# Changing a minibinder against DnaA

The target is the chromosomal replication initiator protein DnaA from Gammaproteobacteria.

Target sequence: MSLSLWQQCLARLQDELPATEFSMWIRPLQAELSDNTLALYAPNRFVLDWVRDKYLNNINGLLNDFCGADARSCVLRWVLSQPARCRKER

Starting binder: GPEEQLREVRAALRAMQQEARDLLREAREARRNGDTELFREVRAEHMNIRYWIRRLKPFDRITRRERREAEAAARAQ

Predicted structure:
Amino acid sequence: MSLSLWQQCLARLQDELPATEFSMWIRPLQAELSDNTLALYAPNRFVLDWVRDKYLNNINGLLNDFCGADARSCVLRWVLSQPARCRKER
Amino acid sequence: GPEEQLREVRAALRAMQQEARDLLREAREARRNGDTELFREVRAEHMNIRYWIRRLKPFDRITRRERREAEAAARAQ
């Protein structure tokens, strides 16, 4: 049984990114795949904003590589692991 | 570039520190009001932000050092 989609992405990101960036921003992310949607869970809104701003293109590129090889169109969704209160989250 | 990244890391650190101060104030108010449910929620959020502040400070120092080393290597030629 081969690696999951996210584990394949993690392996590539670990090779492509400096070790400090990978450990700081990528390793803490959790992932869930459903119906060709990869949900990435960030621990707070600051981490979510940073990862989305800096690594979105890298991650989308990897999704296109892995899912395109299987004739699939995968989409990325960003989720907060810890629900923010309505007034503070944006 | 490396200088832009340093500015962005420091801006994020300042924003997280402000959020931590706000959350601490909210937690103290919730405790004074006897709102145990809100207190637990705000305290958990505060602990999460504090954890990330602690992670980000060493990352900022490492990034600054790498920039200085790259500059020094460039001058050594």

All structures and binding outcomes here are computed predictions, not laboratory measurements.

## Lysine for Glu26, tryptophan for Leu56

True or false: lysine in place of the binder's Glu26, with tryptophan in place of Leu56, weakens binding?

True, predicted binding is far weaker than for the parent sequence, meaning the best design so far. Glu26, in helix 1, only grazes the target's Arg85 and Lys88, while Leu56, in helix 2, rests against its Trp25. The variant cannot be placed reliably, so charge repulsion and crowding are only possible explanations.

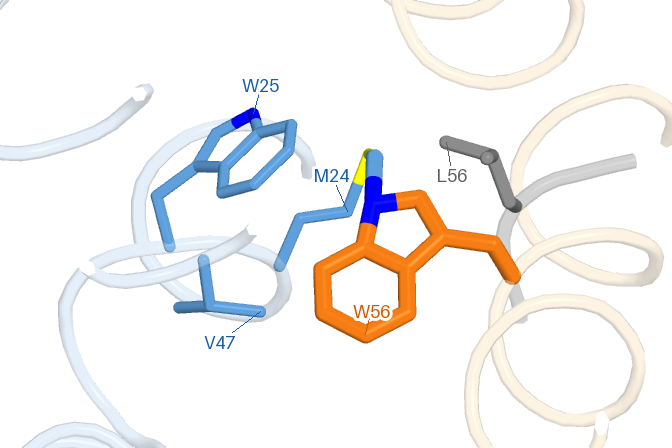
Tryptophan in place of Leu56 near the target's Met24, Trp25 and Val47, with the old side chain gray, the new one orange and target residues blue. These views use one predicted model apiece and draw its polar contacts as dashes; the text goes by what most predictions agree on, which may be fewer bonds.

## Tyrosine for Val9, phenylalanine for Leu56

With tyrosine in place of Val9 and phenylalanine in place of Leu56, would the binder hold on more firmly?

No, far less firmly, by prediction. In the parent sequence, Val9 of helix 1 meets the target's Trp50, and Leu56 its Trp25. No dependable arrangement emerges for the variant, and either new ring could be too bulky.

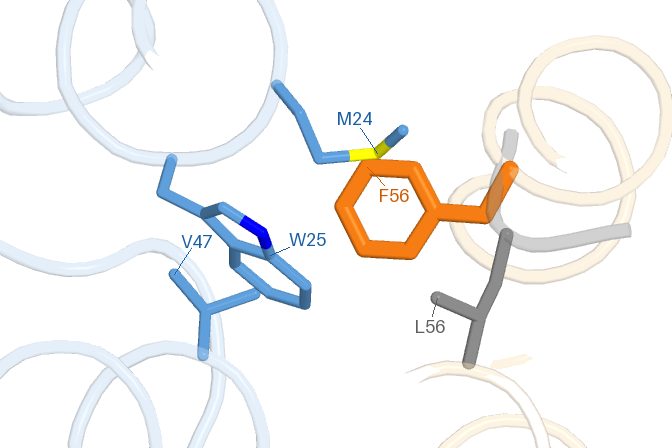
Phenylalanine in place of Leu56, beside the target's Met24, Trp25 and Val47.

## Serine for Met16, phenylalanine for Leu23

Does serine in place of Met16, with phenylalanine in place of Leu23, weaken or strengthen the grip?

It greatly weakens the predicted grip. In helix 1, Met16 lies against the target's Phe46, and Leu23 just brushes its Arg85. Small, polar serine probably cannot cover an aromatic ring as methionine does, but the variant's position is uncertain and either change may be responsible.

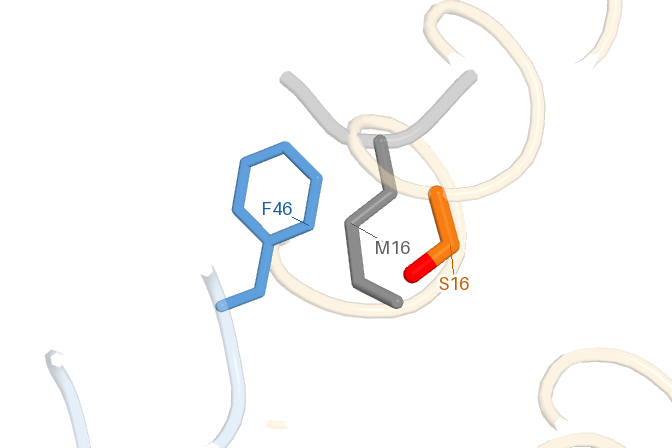
Serine in place of Met16, beside the target's Phe46.

## Isoleucine for Leu38, phenylalanine for Arg55

True or false: isoleucine in place of Leu38, with phenylalanine in place of Arg55, outperforms the parent sequence?

False, it is predicted to fall far short. In helix 2, Leu38 hardly reaches the target's Arg85, whereas Arg55 leans on the target's Met24 and hydrogen-bonds to the backbone of Ser23 and Met24. Phenylalanine's ring cannot make those bonds, a plausible cause, although the paired changes yield no trustworthy complex to inspect.

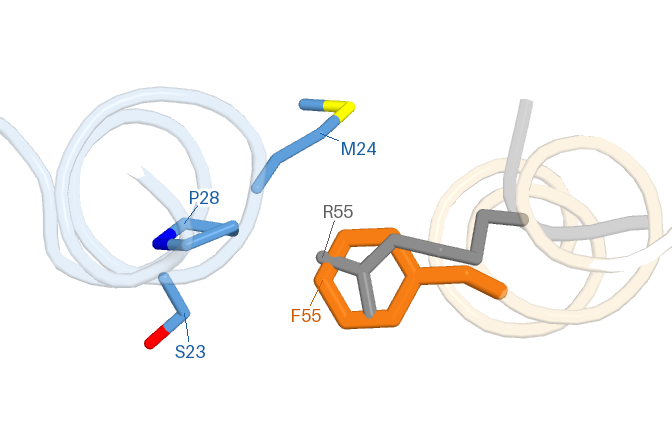
Phenylalanine in place of Arg55, near the target's Ser23, Met24 and Pro28.

## Leucine for Glu41, lysine for Trp52

Is binding tighter, looser or the same with leucine in place of Glu41 and lysine in place of Trp52?

Far looser, the model predicts. Glu41 of helix 2 only skims the target's Arg85, but Trp52 nestles among its Met24, Trp25, Pro28, Pro43 and Val47. The variant finds no convincing position. Trading a broad ring for a charged chain in this hydrophobic patch is the likelier cause, though it is not tested alone.

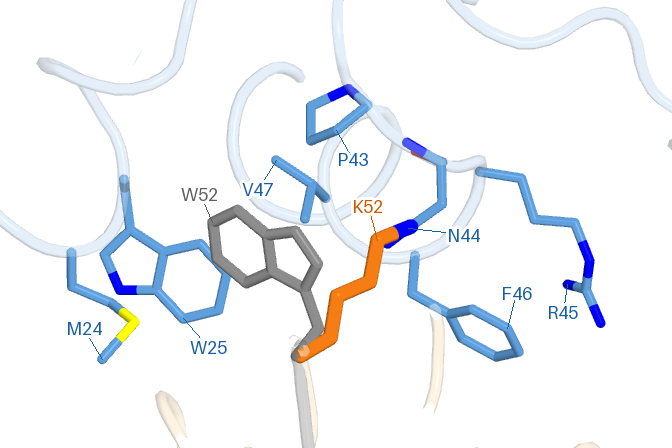
Lysine in place of Trp52, with the variant laid onto the parent sequence's pose, near the target's Met24, Trp25, Pro43 and Val47.

## Valine for Leu56

Does the variant with valine in place of Leu56 bind more tightly than the parent sequence?

No, predicted binding is much weaker. Valine still touches the target's Trp25, but the binder's Trp52 loses its contact with the target's Met24. Since the variants with larger rings here also fare badly, leucine's particular length and shape may be what seats this part of helix 2.

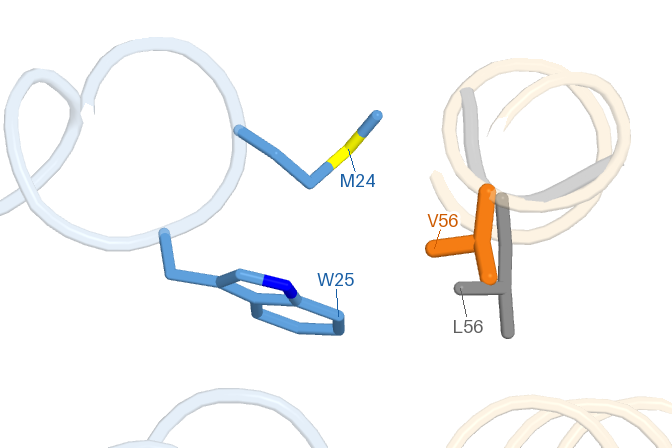
Valine in place of Leu56, beside the target's Met24 and Trp25.

## Asparagine for Glu19, histidine for Leu23

True or false: asparagine in place of Glu19, with histidine in place of Leu23, makes a weaker binder?

True, it is computed to be far weaker. Glu19 of helix 1 lies along the target's Phe46, with Leu23 at the fringe near its Arg85. Asparagine is shorter and uncharged, and histidine more polar than leucine, but without a reliable complex their effects cannot be separated.

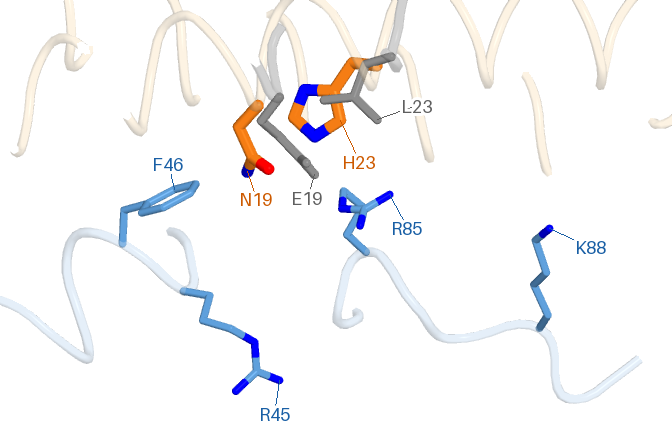
Asparagine in place of Glu19 and histidine in place of Leu23, near the target's Arg45, Phe46, Arg85 and Lys88.

## Tyrosine for Leu38

With tyrosine in place of Leu38, would the binder hold the target more firmly?

No, it is expected to hold about as firmly as before. Leucine only grazes the target's Arg85, whereas tyrosine settles against its Arg87, and the binder's Glu19 gains a salt bridge to Arg85. Contacts with this loop apparently add little, and Leu38 stays.

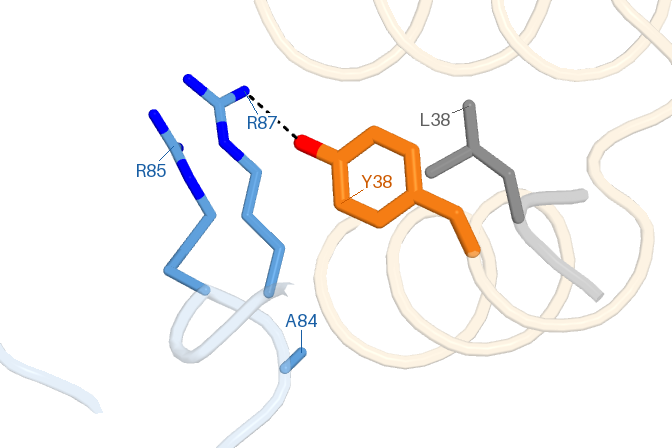
Tyrosine in place of Leu38, near the target's Ala84, Arg85 and Arg87.

## Methionine for Arg55

Does methionine in place of Arg55 weaken or strengthen the grip?

It sharply weakens the modelled grip, and the binder has no well-defined position. Methionine is long and flexible like arginine, but lacks its positive charge and cannot donate hydrogen bonds to the backbone of the target's Ser23 and Met24. This lone change suggests that arginine's polar tip matters.

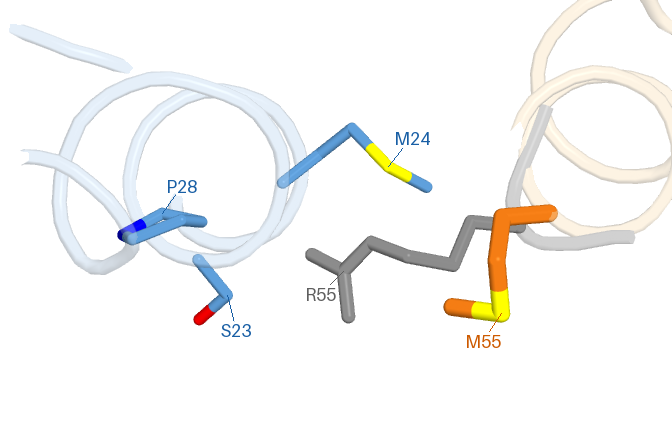
Methionine in place of Arg55, near the target's Ser23, Met24 and Pro28.

## Lysine for Glu19, leucine for Phe59

True or false: lysine in place of Glu19, with leucine in place of Phe59, outperforms the parent sequence?

False, its predicted binding is far poorer. Glu19 borders the target's Phe46, while Phe59 of helix 2 spreads across its Thr20, Glu21, Met24 and Trp25. The variant's placement is unresolved. Leucine may cover too little surface, or lysine may be repelled by nearby target arginines.

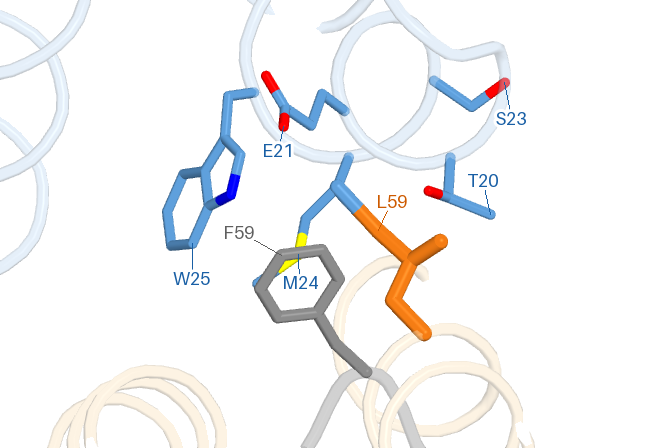
Leucine in place of Phe59, near the target's Thr20, Glu21, Met24 and Trp25.

## Leucine for Ala12

Is binding tighter, looser or the same with leucine in place of Ala12?

Tighter, according to the prediction. From helix 1, alanine reaches only the target's Trp50, while leucine also reaches its Trp25 and Phe46. The larger hydrophobic side chain probably fills space among these rings, outweighing the contact that the binder's Ala15 loses with Phe46. This variant becomes the parent sequence.

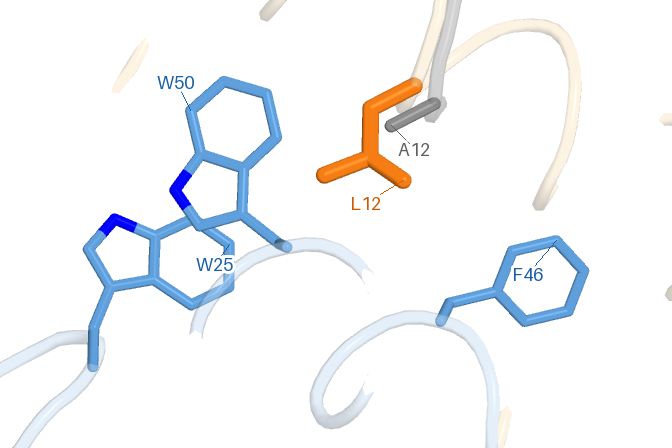
Leucine in place of Ala12, among the target's Trp25, Phe46 and Trp50.

## Threonine for Val9, alanine for Leu12

Does the variant with threonine in place of Val9 and alanine in place of Leu12 bind more tightly than the parent sequence?

No, computed binding is weaker. Alanine gives up the target's Trp25 and Phe46, keeping only Trp50, and polar threonine scarcely meets Trp50, where valine sits snugly. The binder's Glu45 also stops resting against the target's Arg85. Undoing the previous gain probably explains some of the loss, and threonine may add to it.

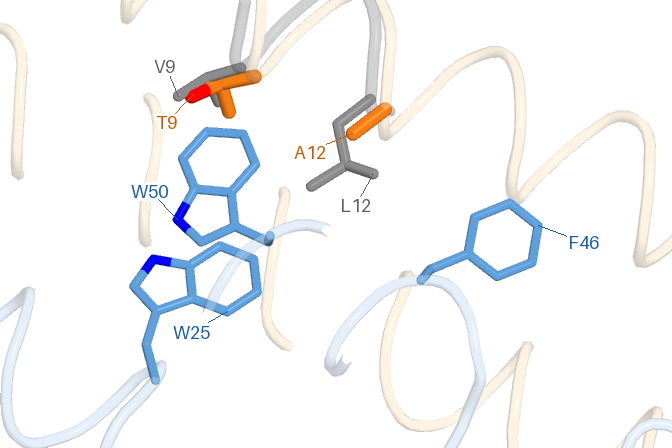
Alanine in place of Leu12 and threonine in place of Val9, near the target's Trp25, Phe46 and Trp50.

## Proline for Thr36

True or false: proline in place of Thr36 makes a weaker binder?

False, predicted binding barely shifts. Neither residue makes lasting contact with the target. Proline often disrupts helices, but is probably tolerated here because it sits near the start of helix 2. Thr36 is retained.

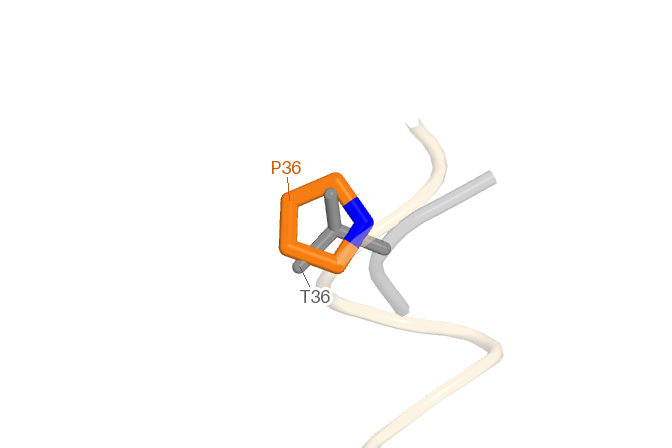
Proline in place of Thr36, with no target residue close enough to be drawn.

## Tryptophan for Glu45, leucine for Arg55

With tryptophan in place of Glu45 and leucine in place of Arg55, would the binder hold on more firmly?

No, the modelled hold is far looser. In helix 2, tryptophan exchanges Glu45's salt bridge to the target's Arg85 for contacts with its Asn44 and Pro83. Leucine loses Arg55's backbone hydrogen bonds and hardly reaches the target's Met24, and the binder's Phe59 parts from the target's Trp25. Losing Arg55 could suffice, so tryptophan's own effect is unclear.

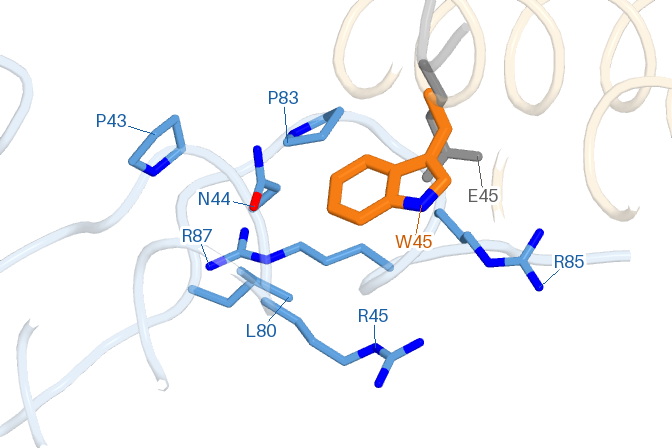
Tryptophan in place of Glu45, near the target's Asn44, Pro83 and Arg85.

## Valine for Arg55

Does valine in place of Arg55 weaken or strengthen the grip?

It is predicted to weaken it severely. Valine keeps contact with the target's Met24, but the hydrogen bonds to the backbone of Ser23 and Met24 disappear. As with every other replacement tried here, hydrophobic character seems unable to make up for them.

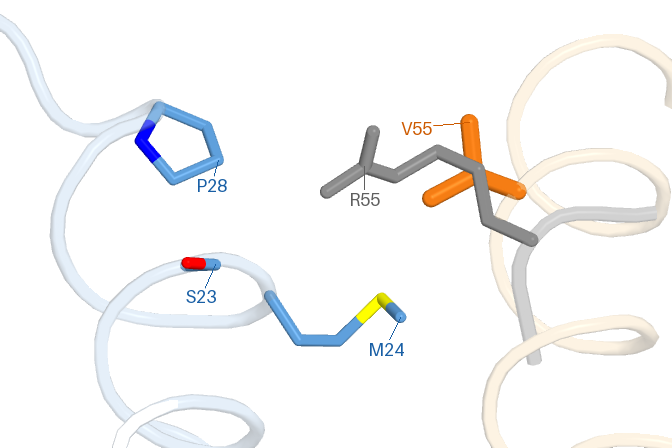
Valine in place of Arg55, near the target's Ser23, Met24 and Pro28.

## Isoleucine for Val9, arginine for Glu29

True or false: isoleucine in place of Val9, with arginine in place of Glu29, outperforms the parent sequence?

True, it is predicted to bind better. Isoleucine meets the target's Trp50 as valine does, perhaps covering more of the ring. Position 29, in helix 1, has no persistent target contact before or after. The contacts do not explain the gain, and neither change can be credited alone. Both enter the parent sequence.

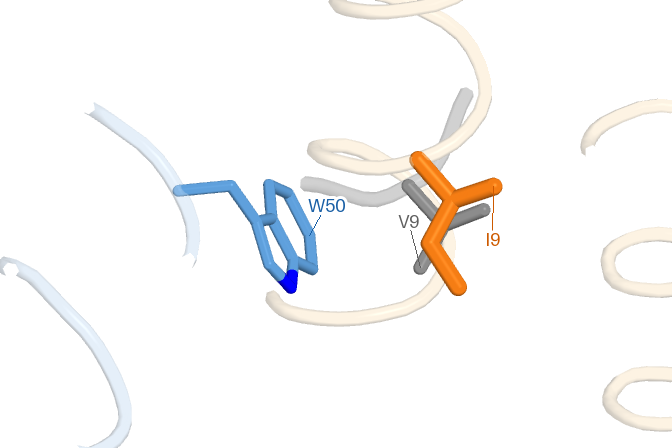
Isoleucine in place of Val9, beside the target's Trp50.

## Phenylalanine for Arg25, leucine for Glu26

Is binding tighter, looser or the same with phenylalanine in place of Arg25 and leucine in place of Glu26?

About the same, as modelled. In the current parent sequence, Arg25 of helix 1 brushes the target's Arg90, and Glu26 forms a salt bridge with its Arg85. Neither replacement keeps a stable target contact, and Arg85 also loses its contact with the binder's Val42 and its salt bridge with Glu45. This loop again seems to contribute little, and neither change is kept.

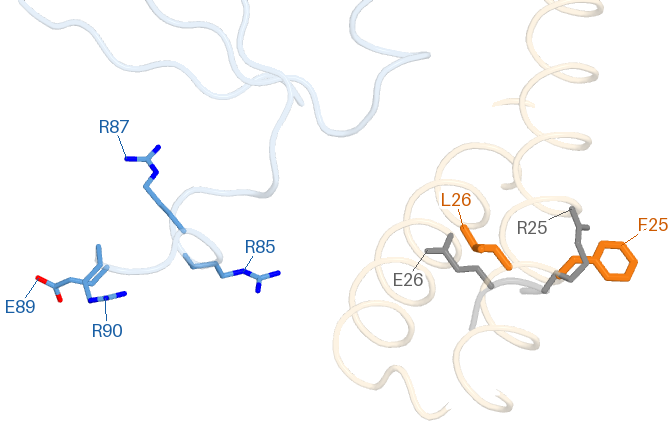
Leucine in place of Glu26 and phenylalanine in place of Arg25, near the target's Arg85, Arg87, Glu89 and Arg90.

## The resulting design and what DnaA asks of a binder

The best design carries isoleucine in place of Val9, leucine in place of Ala12 and arginine in place of Glu29. It is predicted to bind far better than the starting binder, with a confidently modelled interface.

Final sequence: GPEEQLREIRALLRAMQQEARDLLREARRARRNGDTELFREVRAEHMNIRYWIRRLKPFDRITRRERREAEAAARAQ

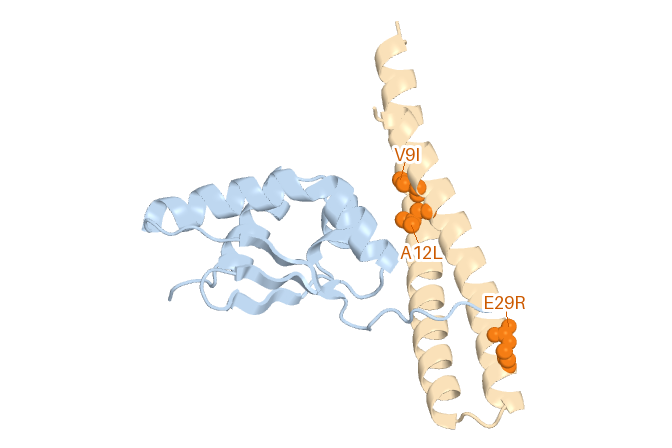
The whole final complex, with the target pale blue, the binder pale orange and the side chains that differ from the start as orange spheres.

The predictions favor hydrophobic side chains on helix 1 that cover the target's Trp25, Phe46 and Trp50. The binder's Leu12 is the best-supported gain, flanked by Ile9 and Met16. Alongside them, Glu8 and Glu19 form salt bridges with the target's Lys54 and Arg45.

On helix 2, they favor keeping the rings of Trp52 and Phe59, and Leu56 between them, over the target's Met24 and Trp25, although those rings are only replaced alongside other changes. Arg55 supplies hydrogen bonds to the backbone of the target's Ser23 and Met24. Asn48 and Ile49, both untested, meet the target's Asn44.

The predictions argue against hydrophobic replacements for Arg55, against shrinking Leu12 or Leu56 and, less conclusively, against aromatic rings at position 56. Extra contacts with the target's loop around Arg85 and Arg87 bring no clear predicted benefit.